Q: The target is the bacterial protein YyaQ: MNVAANKIGLPSGDEINIVNLKAKPEEIGSLRRIKGIYSAYHMDKEHWISVHLGEIEEALLWELVDESFYLTVKK

The starting binder is an antibody Fv: VH: EVKLEESGGGLVQPGGSMKLSCVASRFPLSLLTMNWVRQSPEKGLEWVAQIGPKSFDYATHYAESVKGRFTISRDDSKSSVYLQMNNLRAEDTGIYYCTGGGVFNWGQGTLVTVSA VL: DIVMTQAAPSVPVTPGESVSISCRSSKSLLDPFGFNALYWFLQRPGQSPQLLIYRGSLRKSGVPDRFSGSGSGTAFTLRISRVEAEDVGVYYCMQSREFPHTFGAGTKLELK

Modelled complex:
Amino acid sequence: MNVAANKIGLPSGDEINIVNLKAKPEEIGSLRRIKGIYSAYHMDKEHWISVHLGEIEEALLWELVDESFYLTVKK
Amino acid sequence: EVKLEESGGGLVQPGGSMKLSCVASRFPLSLLTMNWVRQSPEKGLEWVAQIGPKSFDYATHYAESVKGRFTISRDDSKSSVYLQMNNLRAEDTGIYYCTGGGVFNWGQGTLVTVSA
Amino acid sequence: DIVMTQAAPSVPVTPGESVSISCRSSKSLLDPFGFNALYWFLQRPGQSPQLLIYRGSLRKSGVPDRFSGSGSGTAFTLRISRVEAEDVGVYYCMQSREFPHTFGAGTKLELK
């Protein structure tokens, strides 16, 4: 989805492409230190992150997608 | 993009042991699934072992041909993945590649020769 | 184990032509998410393999758009339009649907 960068706490109003992914709550703090990973937009910030598709390293994106799917199907 | 460099290959006798190292730079290895893949003229490309990151509980998987003889491990504080190879056989000869982000990035390879 | 078959050991090509390289799997590679656990690599002479296509049809960042992957289930095709001299090398397919991950034997692309 495209959102203005300042909607996720960045200093610009430029439109950016993001995806929201589920993550383990205990890992979200350290994940958000990585460029391209931010507090969730329109999702529970304790269980979700927003990932900037233009900034994120491609291999990491797909690691995070796989984890998000695993967490989503796990009860 | 992660840069991977293998080392530790060389000549070893059958029944011997060797430890390969893979050092990552330009991106944190701690976030990535890592593999060893080998290549020989006889068998072509052959996946050897995988180790997941912390988020996948460091899960390990091995090819049947190496199970019980090879051990994959990682030390994220040193940005390194290792392959301990024991009881080596002639069929283990080949170029060993480290891969990161699954198979997204490959190192240059290190040659392992098992010969009497 | 899933067997990956690349029936053509080599394919001759003239620069500027388009070419297709085939790969078949002994079992379906379709995962529950609708992606095929299928990868394409190029190994240029003297180099390690490099990823071109992942999840059946997704192009790795930095790979020219003249490379495209297609197919589903058990039959897959890598298409290279307007082949360039730098495309010479051996092309491999790989599956990650099941352990052990397995590779095809490779298809060598040669300039004629």

Where do they meet?

A: On a largely helical, acidic surface. The target offers nonpolar contacts at Ile34, Ala59, Leu60, Trp62 and Phe69, among the carboxylates of Glu57, Glu58, Glu63, Asp66 and Glu67. All structures and binding effects here are computed predictions, not experimental measurements. Binder residues are marked VH or VL and numbered sequentially along each chain; unmarked residues are the target's.

Q: What does VH N105R + VL F35W do?

A: It is predicted to diminish binding. VH Asn105 has no consistent contact, while VL Phe35 rests against Trp62. A larger ring might fit poorly there, but the variant has no reliable pose, and either mutation could be responsible. The starting design remains the baseline, the best so far.

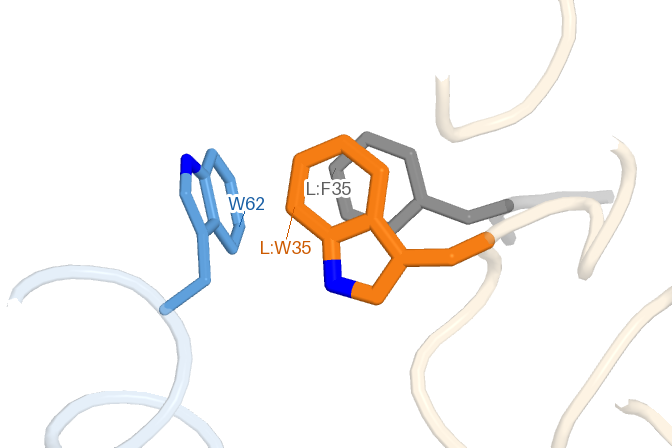
VL F35W on the baseline pose beside Trp62, with the old side chain gray, the new one orange and the target blue. Dashes in these pictures mark polar contacts in a single prediction; some don't hold up in repeat predictions, and the text doesn't count them.

Q: And VH G102E, in CDR-H3?

A: This step is also predicted to diminish binding. The glycine grazes Glu63, and the variant cannot be placed confidently. Glutamate probably brings unwelcome bulk and negative charge to an acidic patch.

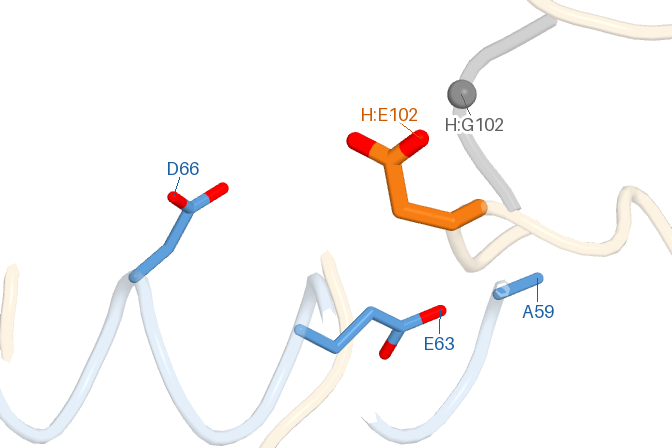
VH G102E with Ala59, Glu63 and Asp66.

Q: What about VH F56Y + VL R55K?

A: Predicted binding is essentially unchanged, so the baseline stays. VH Phe56 lies against Asp66 and Glu67, which tyrosine only brushes. VL Lys55 keeps arginine's Trp62 contact and Asp66 salt bridge, suggesting either long, positive side chain can serve.

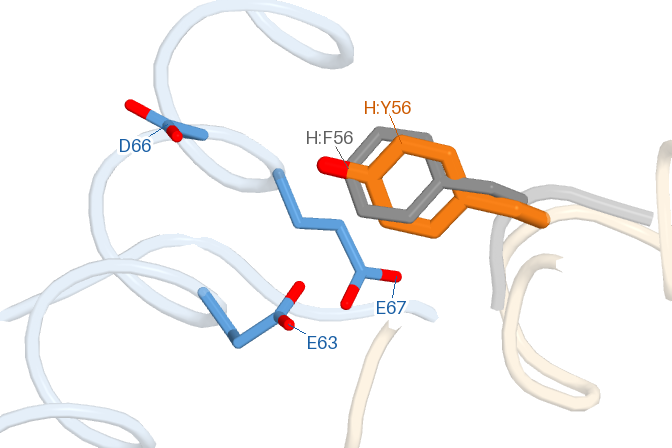
VH F56Y with Glu63, Asp66 and Glu67.

Q: How does VH T33Y + VL F33L fare?

A: The pair is predicted to diminish binding. VH Thr33 hydrogen-bonds to Glu63 through both backbone and side chain, and VL Phe33 meets Phe69. No dependable pose emerges, but tyrosine seems unlikely to reproduce threonine's short reach, and leucine gives up an aromatic ring.

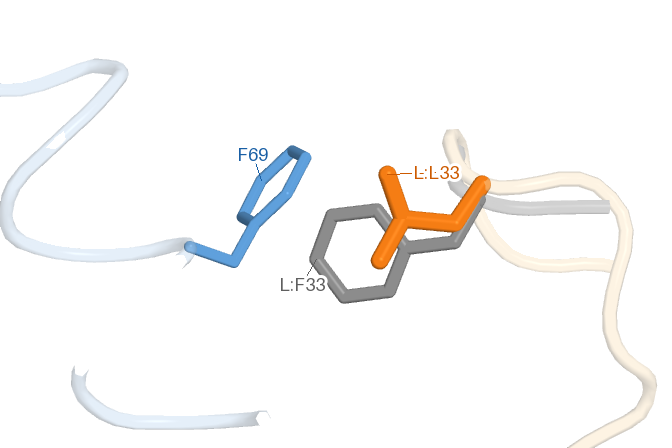
VL F33L on the baseline pose, with Phe69.

Q: And VH F104H?

A: Histidine is predicted to diminish binding. The CDR-H3 phenylalanine sits against Glu58 and Ala59. The new pose is uncertain, though a more polar ring may be a poorer partner for alanine's methyl group.

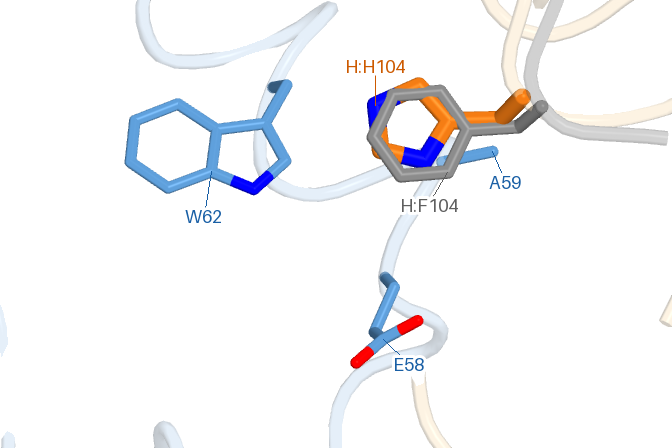
VH F104H with Glu58, Ala59 and Trp62.

Q: What comes of VH G101V + VL R59N?

A: Diminished binding is predicted. VH Gly101 lightly touches Ala59 and Glu63, as VL Arg59 does Glu58. Branched valine could crowd CDR-H3, but the variant has no trustworthy pose to show it.

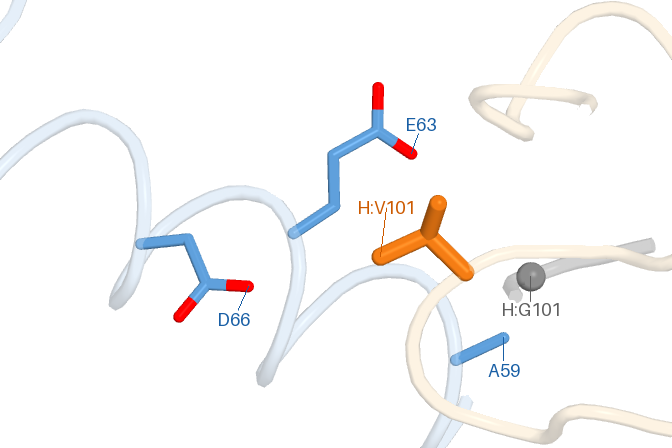
VH G101V with Ala59, Glu63 and Asp66.

Q: What about VL R59K, in CDR-L2?

A: It leaves predicted binding about the same and is not kept. Lysine preserves both the charge and the glancing contact with Glu58.

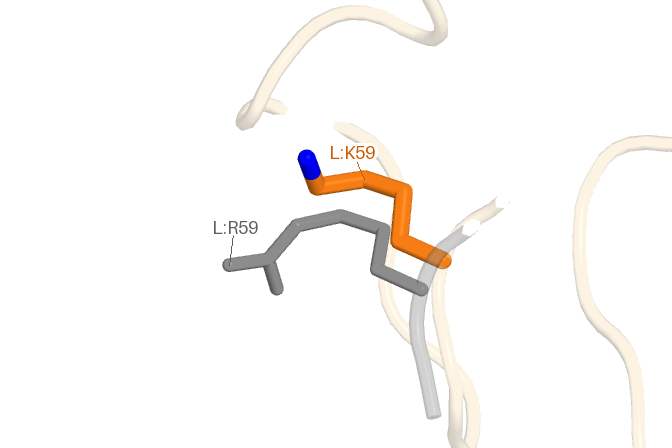
VL R59K, with no target residue close enough to draw.

Q: And VH F27T + VL F33D?

A: Together they are predicted to diminish binding. VH Phe27 covers Glu57 and Leu60, and VL Phe33 meets Phe69. The new contacts are unresolved, but losing two rings and adding an acid plausibly suits this surface badly.

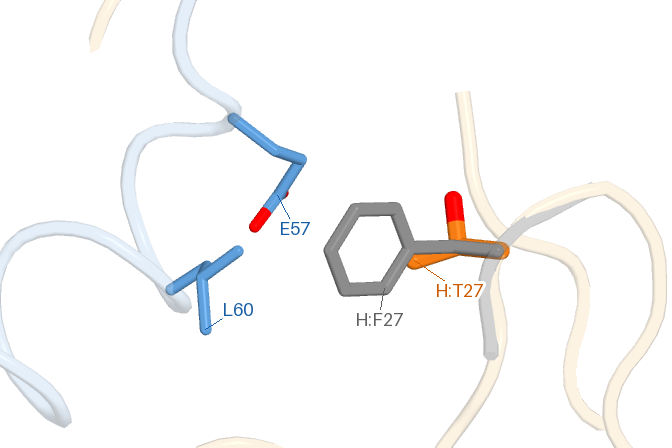
VH F27T on the baseline pose, with Glu57 and Leu60.

Q: What does VH G101N do alone?

A: It is predicted to diminish binding and yields no clear pose. Both variants replacing this glycine fare worse, suggesting little room beside Ala59 and Glu63, or a loop shape that needs glycine's flexibility.

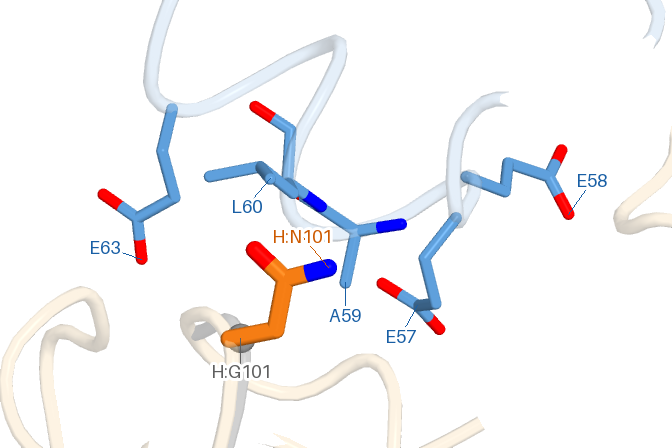
VH G101N on the baseline pose, with nearby residues including Ala59 and Glu63.

Q: How about VH S55N + VL R55M?

A: Again the prediction is diminished binding, with the pose in doubt. The backbone of VH Ser55 hydrogen-bonds to Lys24, while VL Arg55 lies against Trp62 and pairs with Asp66. Methionine cannot make that salt bridge, although its effect is not separated from asparagine's.

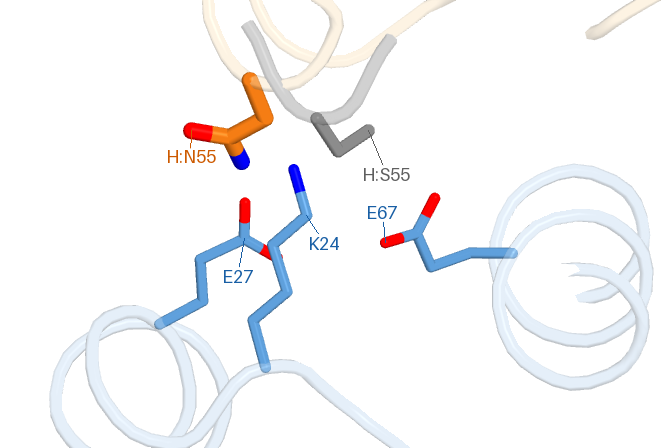
VH S55N with Lys24, Glu27 and Glu67.

Q: And VH T33I + VL R55E?

A: These too are predicted to diminish binding. Isoleucine lacks the hydroxyl that bonds to Glu63, and glutamate could repel Asp66 where arginine attracts it. Without a settled pose, both explanations are inferences.

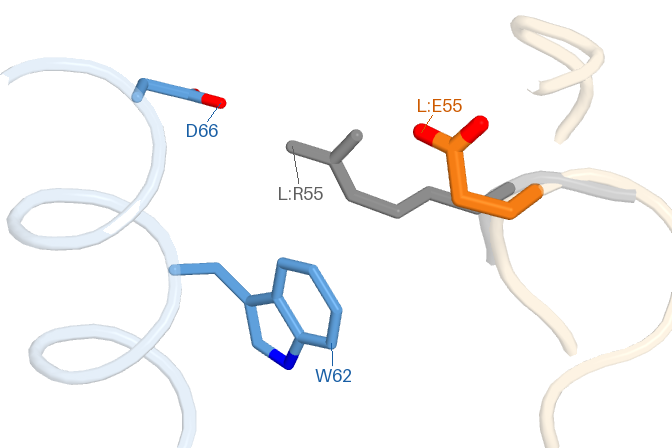
VL R55E on the baseline pose, with Trp62 and Asp66.

Q: What happens with VH F104M?

A: It is predicted to boost binding and becomes the baseline. Methionine retains the contacts with Glu58 and Ala59, and VH Leu32 now reaches Ala59 too. A flexible, nonpolar chain may fit here better than rigid phenylalanine or polar histidine.

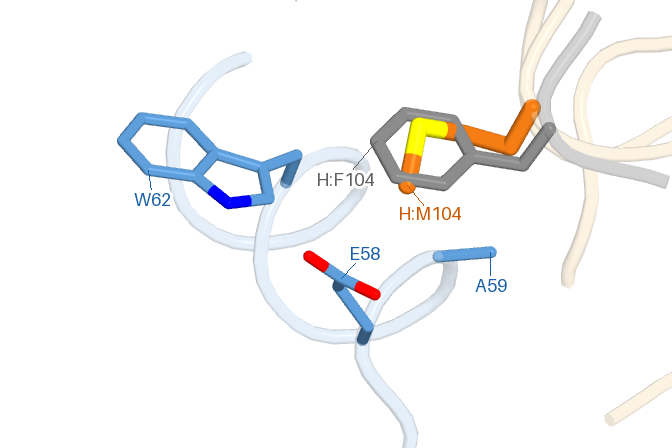
VH F104M with Glu58, Ala59 and Trp62.

Q: And VH L31D + VH D57E?

A: This step is predicted to diminish binding sharply. VH Leu31 nestles against Ile34 and Leu60, and VH Asp57 forms a salt bridge with Lys24. The variant has no reliable pose. Charge on the hydrophobic patch seems the likelier problem, though lengthening the acid could also matter.

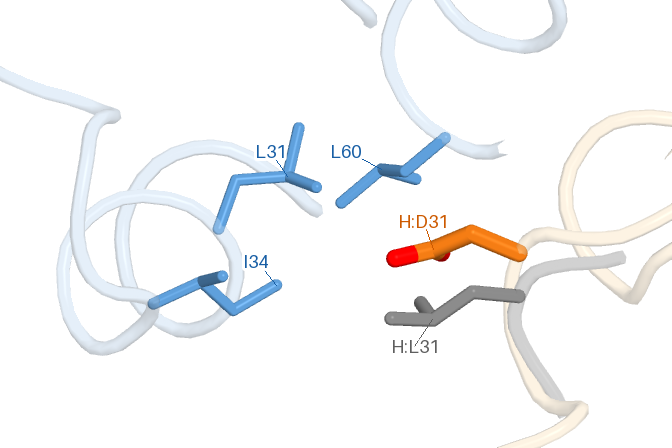
VH L31D on the baseline pose, with the target's Leu31, Ile34 and Leu60.

Q: What about VH F56Y + VL F33M?

A: A boost in binding is predicted, and both are carried forward. VH Tyr56 packs against Glu67, where phenylalanine also meets Asp66 and Tyr70, and hydrogen-bonds to the Glu67 backbone. VL Met33 keeps the Phe69 contact. The earlier pair containing VH F56Y is neutral, but its partner and baseline differ, so neither mutation can take sole credit.

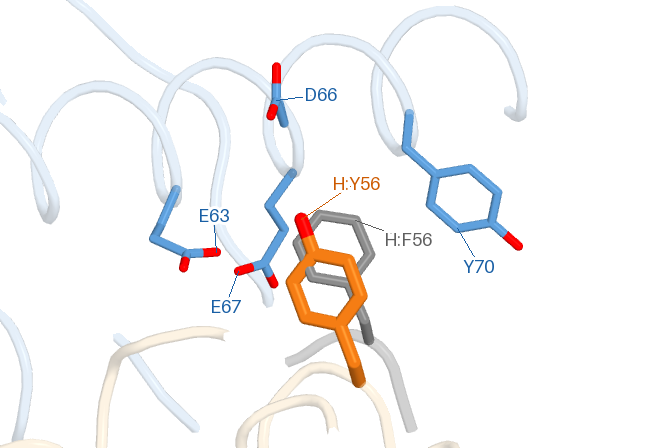
VH F56Y with Glu63, Asp66, Glu67 and Tyr70.

Q: How does VH P53K + VL S61K fare?

A: It is predicted to boost binding, and both join the baseline. VH Pro53 has no lasting contact, whereas lysine reaches from CDR-H2 to form a salt bridge with Glu67. VL Lys61 preserves serine's backbone hydrogen bond to Glu58. Elsewhere, VH Ser55 gains a hydrogen bond to Glu67, VH Tyr56 meets Tyr70, and VH Leu32 leaves Ala59. Both lysines plausibly complement the acidic surface.

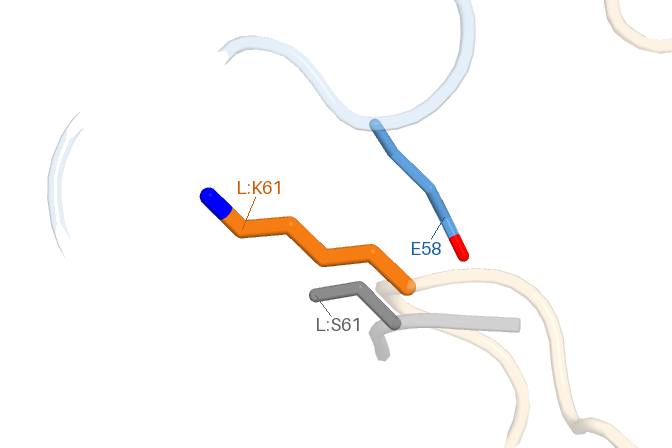
VL S61K with Glu58.

Q: And VH T33H?

A: This mutation is predicted to diminish binding greatly. The backbone bond to Glu63 survives, but the side-chain bond disappears. VH Ser55 and VH Tyr56 also lose their hold on Glu67, and new bonds from VH Ser55 to Glu27 and VH Glu1 to Glu57 apparently cannot compensate. Alongside the tyrosine and isoleucine variants, this suggests threonine's small size and hydroxyl both matter.

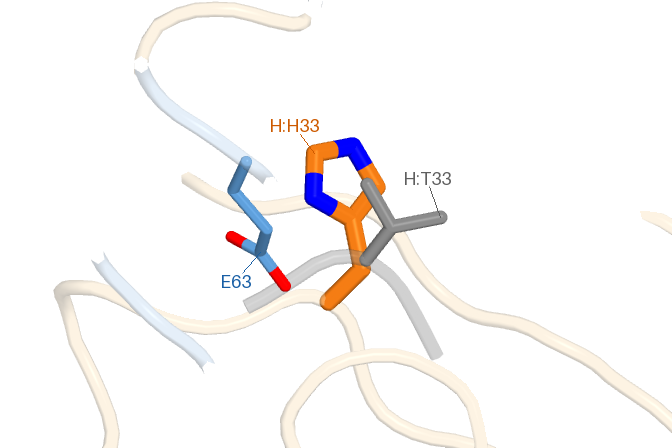
VH T33H with Glu63.

Q: What does VH L29M + VH L31P do, in CDR-H1?

A: The pair is predicted to boost binding and is kept. Neither residue at VH position 29 makes steady contact, and VH Pro31 retains Ile34 and Leu60. VH Phe27 gains Ile34 and VH Leu32 gains Leu60, so the loop may settle more snugly on the hydrophobic patch. The gain comes despite VH Glu1 nearing the like-charged Glu57, and VH Tyr56 losing Tyr70 and its bond to the Glu67 backbone.

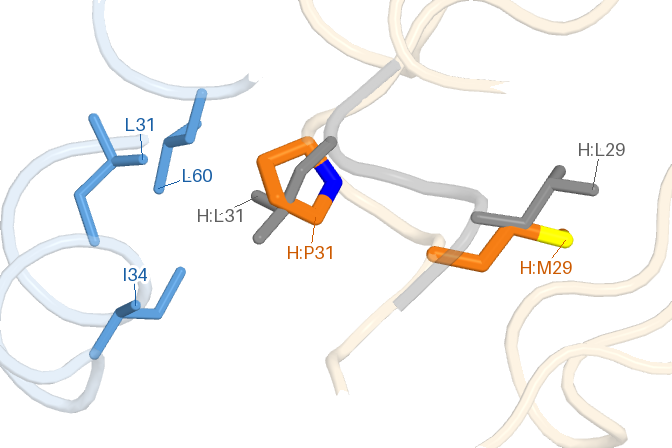
VH L29M + VH L31P with the target's Leu31, Ile34 and Leu60.

Q: And VH S55D + VL R55Q?

A: They are predicted to diminish binding severely. VH Ser55 bonds to Lys24 and Glu67 and touches Glu27, whereas aspartate puts negative charge near both glutamates. VL Gln55 loses the Asp66 salt bridge and only skims Trp62 and Val65. The pose shifts, making some new contacts but pulling VH Phe27 and VH Pro31 off Ile34. Both mutations probably worsen the charge match.

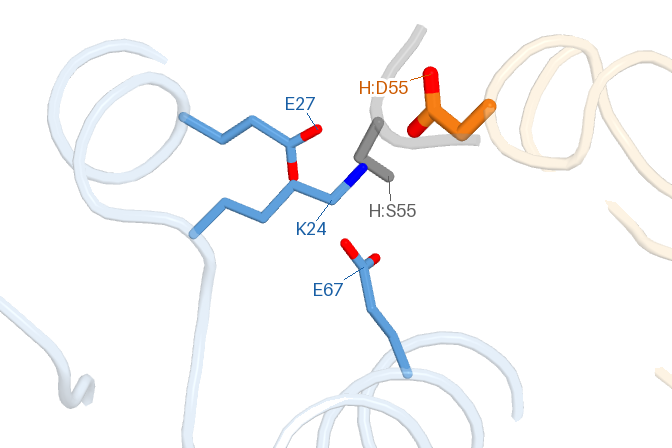
VH S55D with Lys24, Glu27 and Glu67.

Q: Which design is best overall?

A: The one carrying VH L29M + L31P + P53K + F56Y + F104M and VL F33M + S61K. Together these are predicted to boost binding greatly over the start, with a confidently modelled interface.

Its sequence is: VH: EVKLEESGGGLVQPGGSMKLSCVASRFPMSPLTMNWVRQSPEKGLEWVAQIGKKSYDYATHYAESVKGRFTISRDDSKSSVYLQMNNLRAEDTGIYYCTGGGVMNWGQGTLVTVSA VL: DIVMTQAAPSVPVTPGESVSISCRSSKSLLDPMGFNALYWFLQRPGQSPQLLIYRGSLRKKGVPDRFSGSGSGTAFTLRISRVEAEDVGVYYCMQSREFPHTFGAGTKLELK

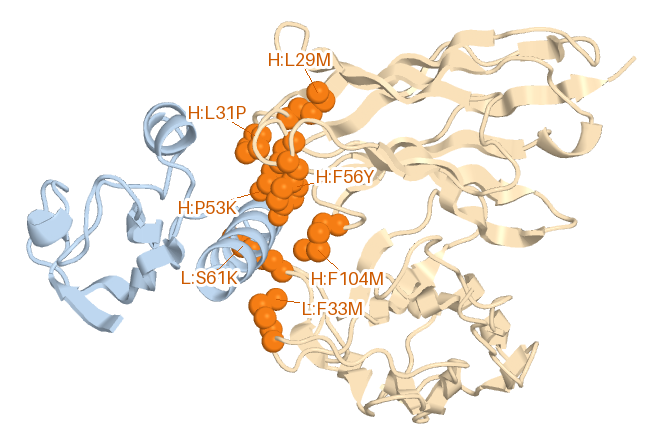
The final complex, with the target pale blue, the binder pale orange and side chains that differ from the start as orange spheres.

Q: What does this target want from a binder?

A: The predictions favor nonpolar cover for its hydrophobic residues: VH Phe27, Pro31 and Leu32 over the Ile34 and Leu60 patch, flexible VH Met104 at Ala59, VL Phe35, Tyr54 and Leu58 around Trp62, and VL Met33 at Phe69. For its acids, they favor positive charges and hydrogen-bond donors: VH Thr33 at Glu63, VH Lys53 at Glu63 and Glu67, VH Ser55 at Glu67, arginine or lysine at VL position 55 for Asp66, and VL Tyr54 and the VL Lys61 backbone at Glu58.

They also favor keeping VH Gly101 and Gly102, and avoiding histidine at VH positions 33 and 104. Judging mostly from paired mutations, they disfavor removing the positive charge facing Asp66 and placing new acids beside the target's carboxylates or hydrophobic patches.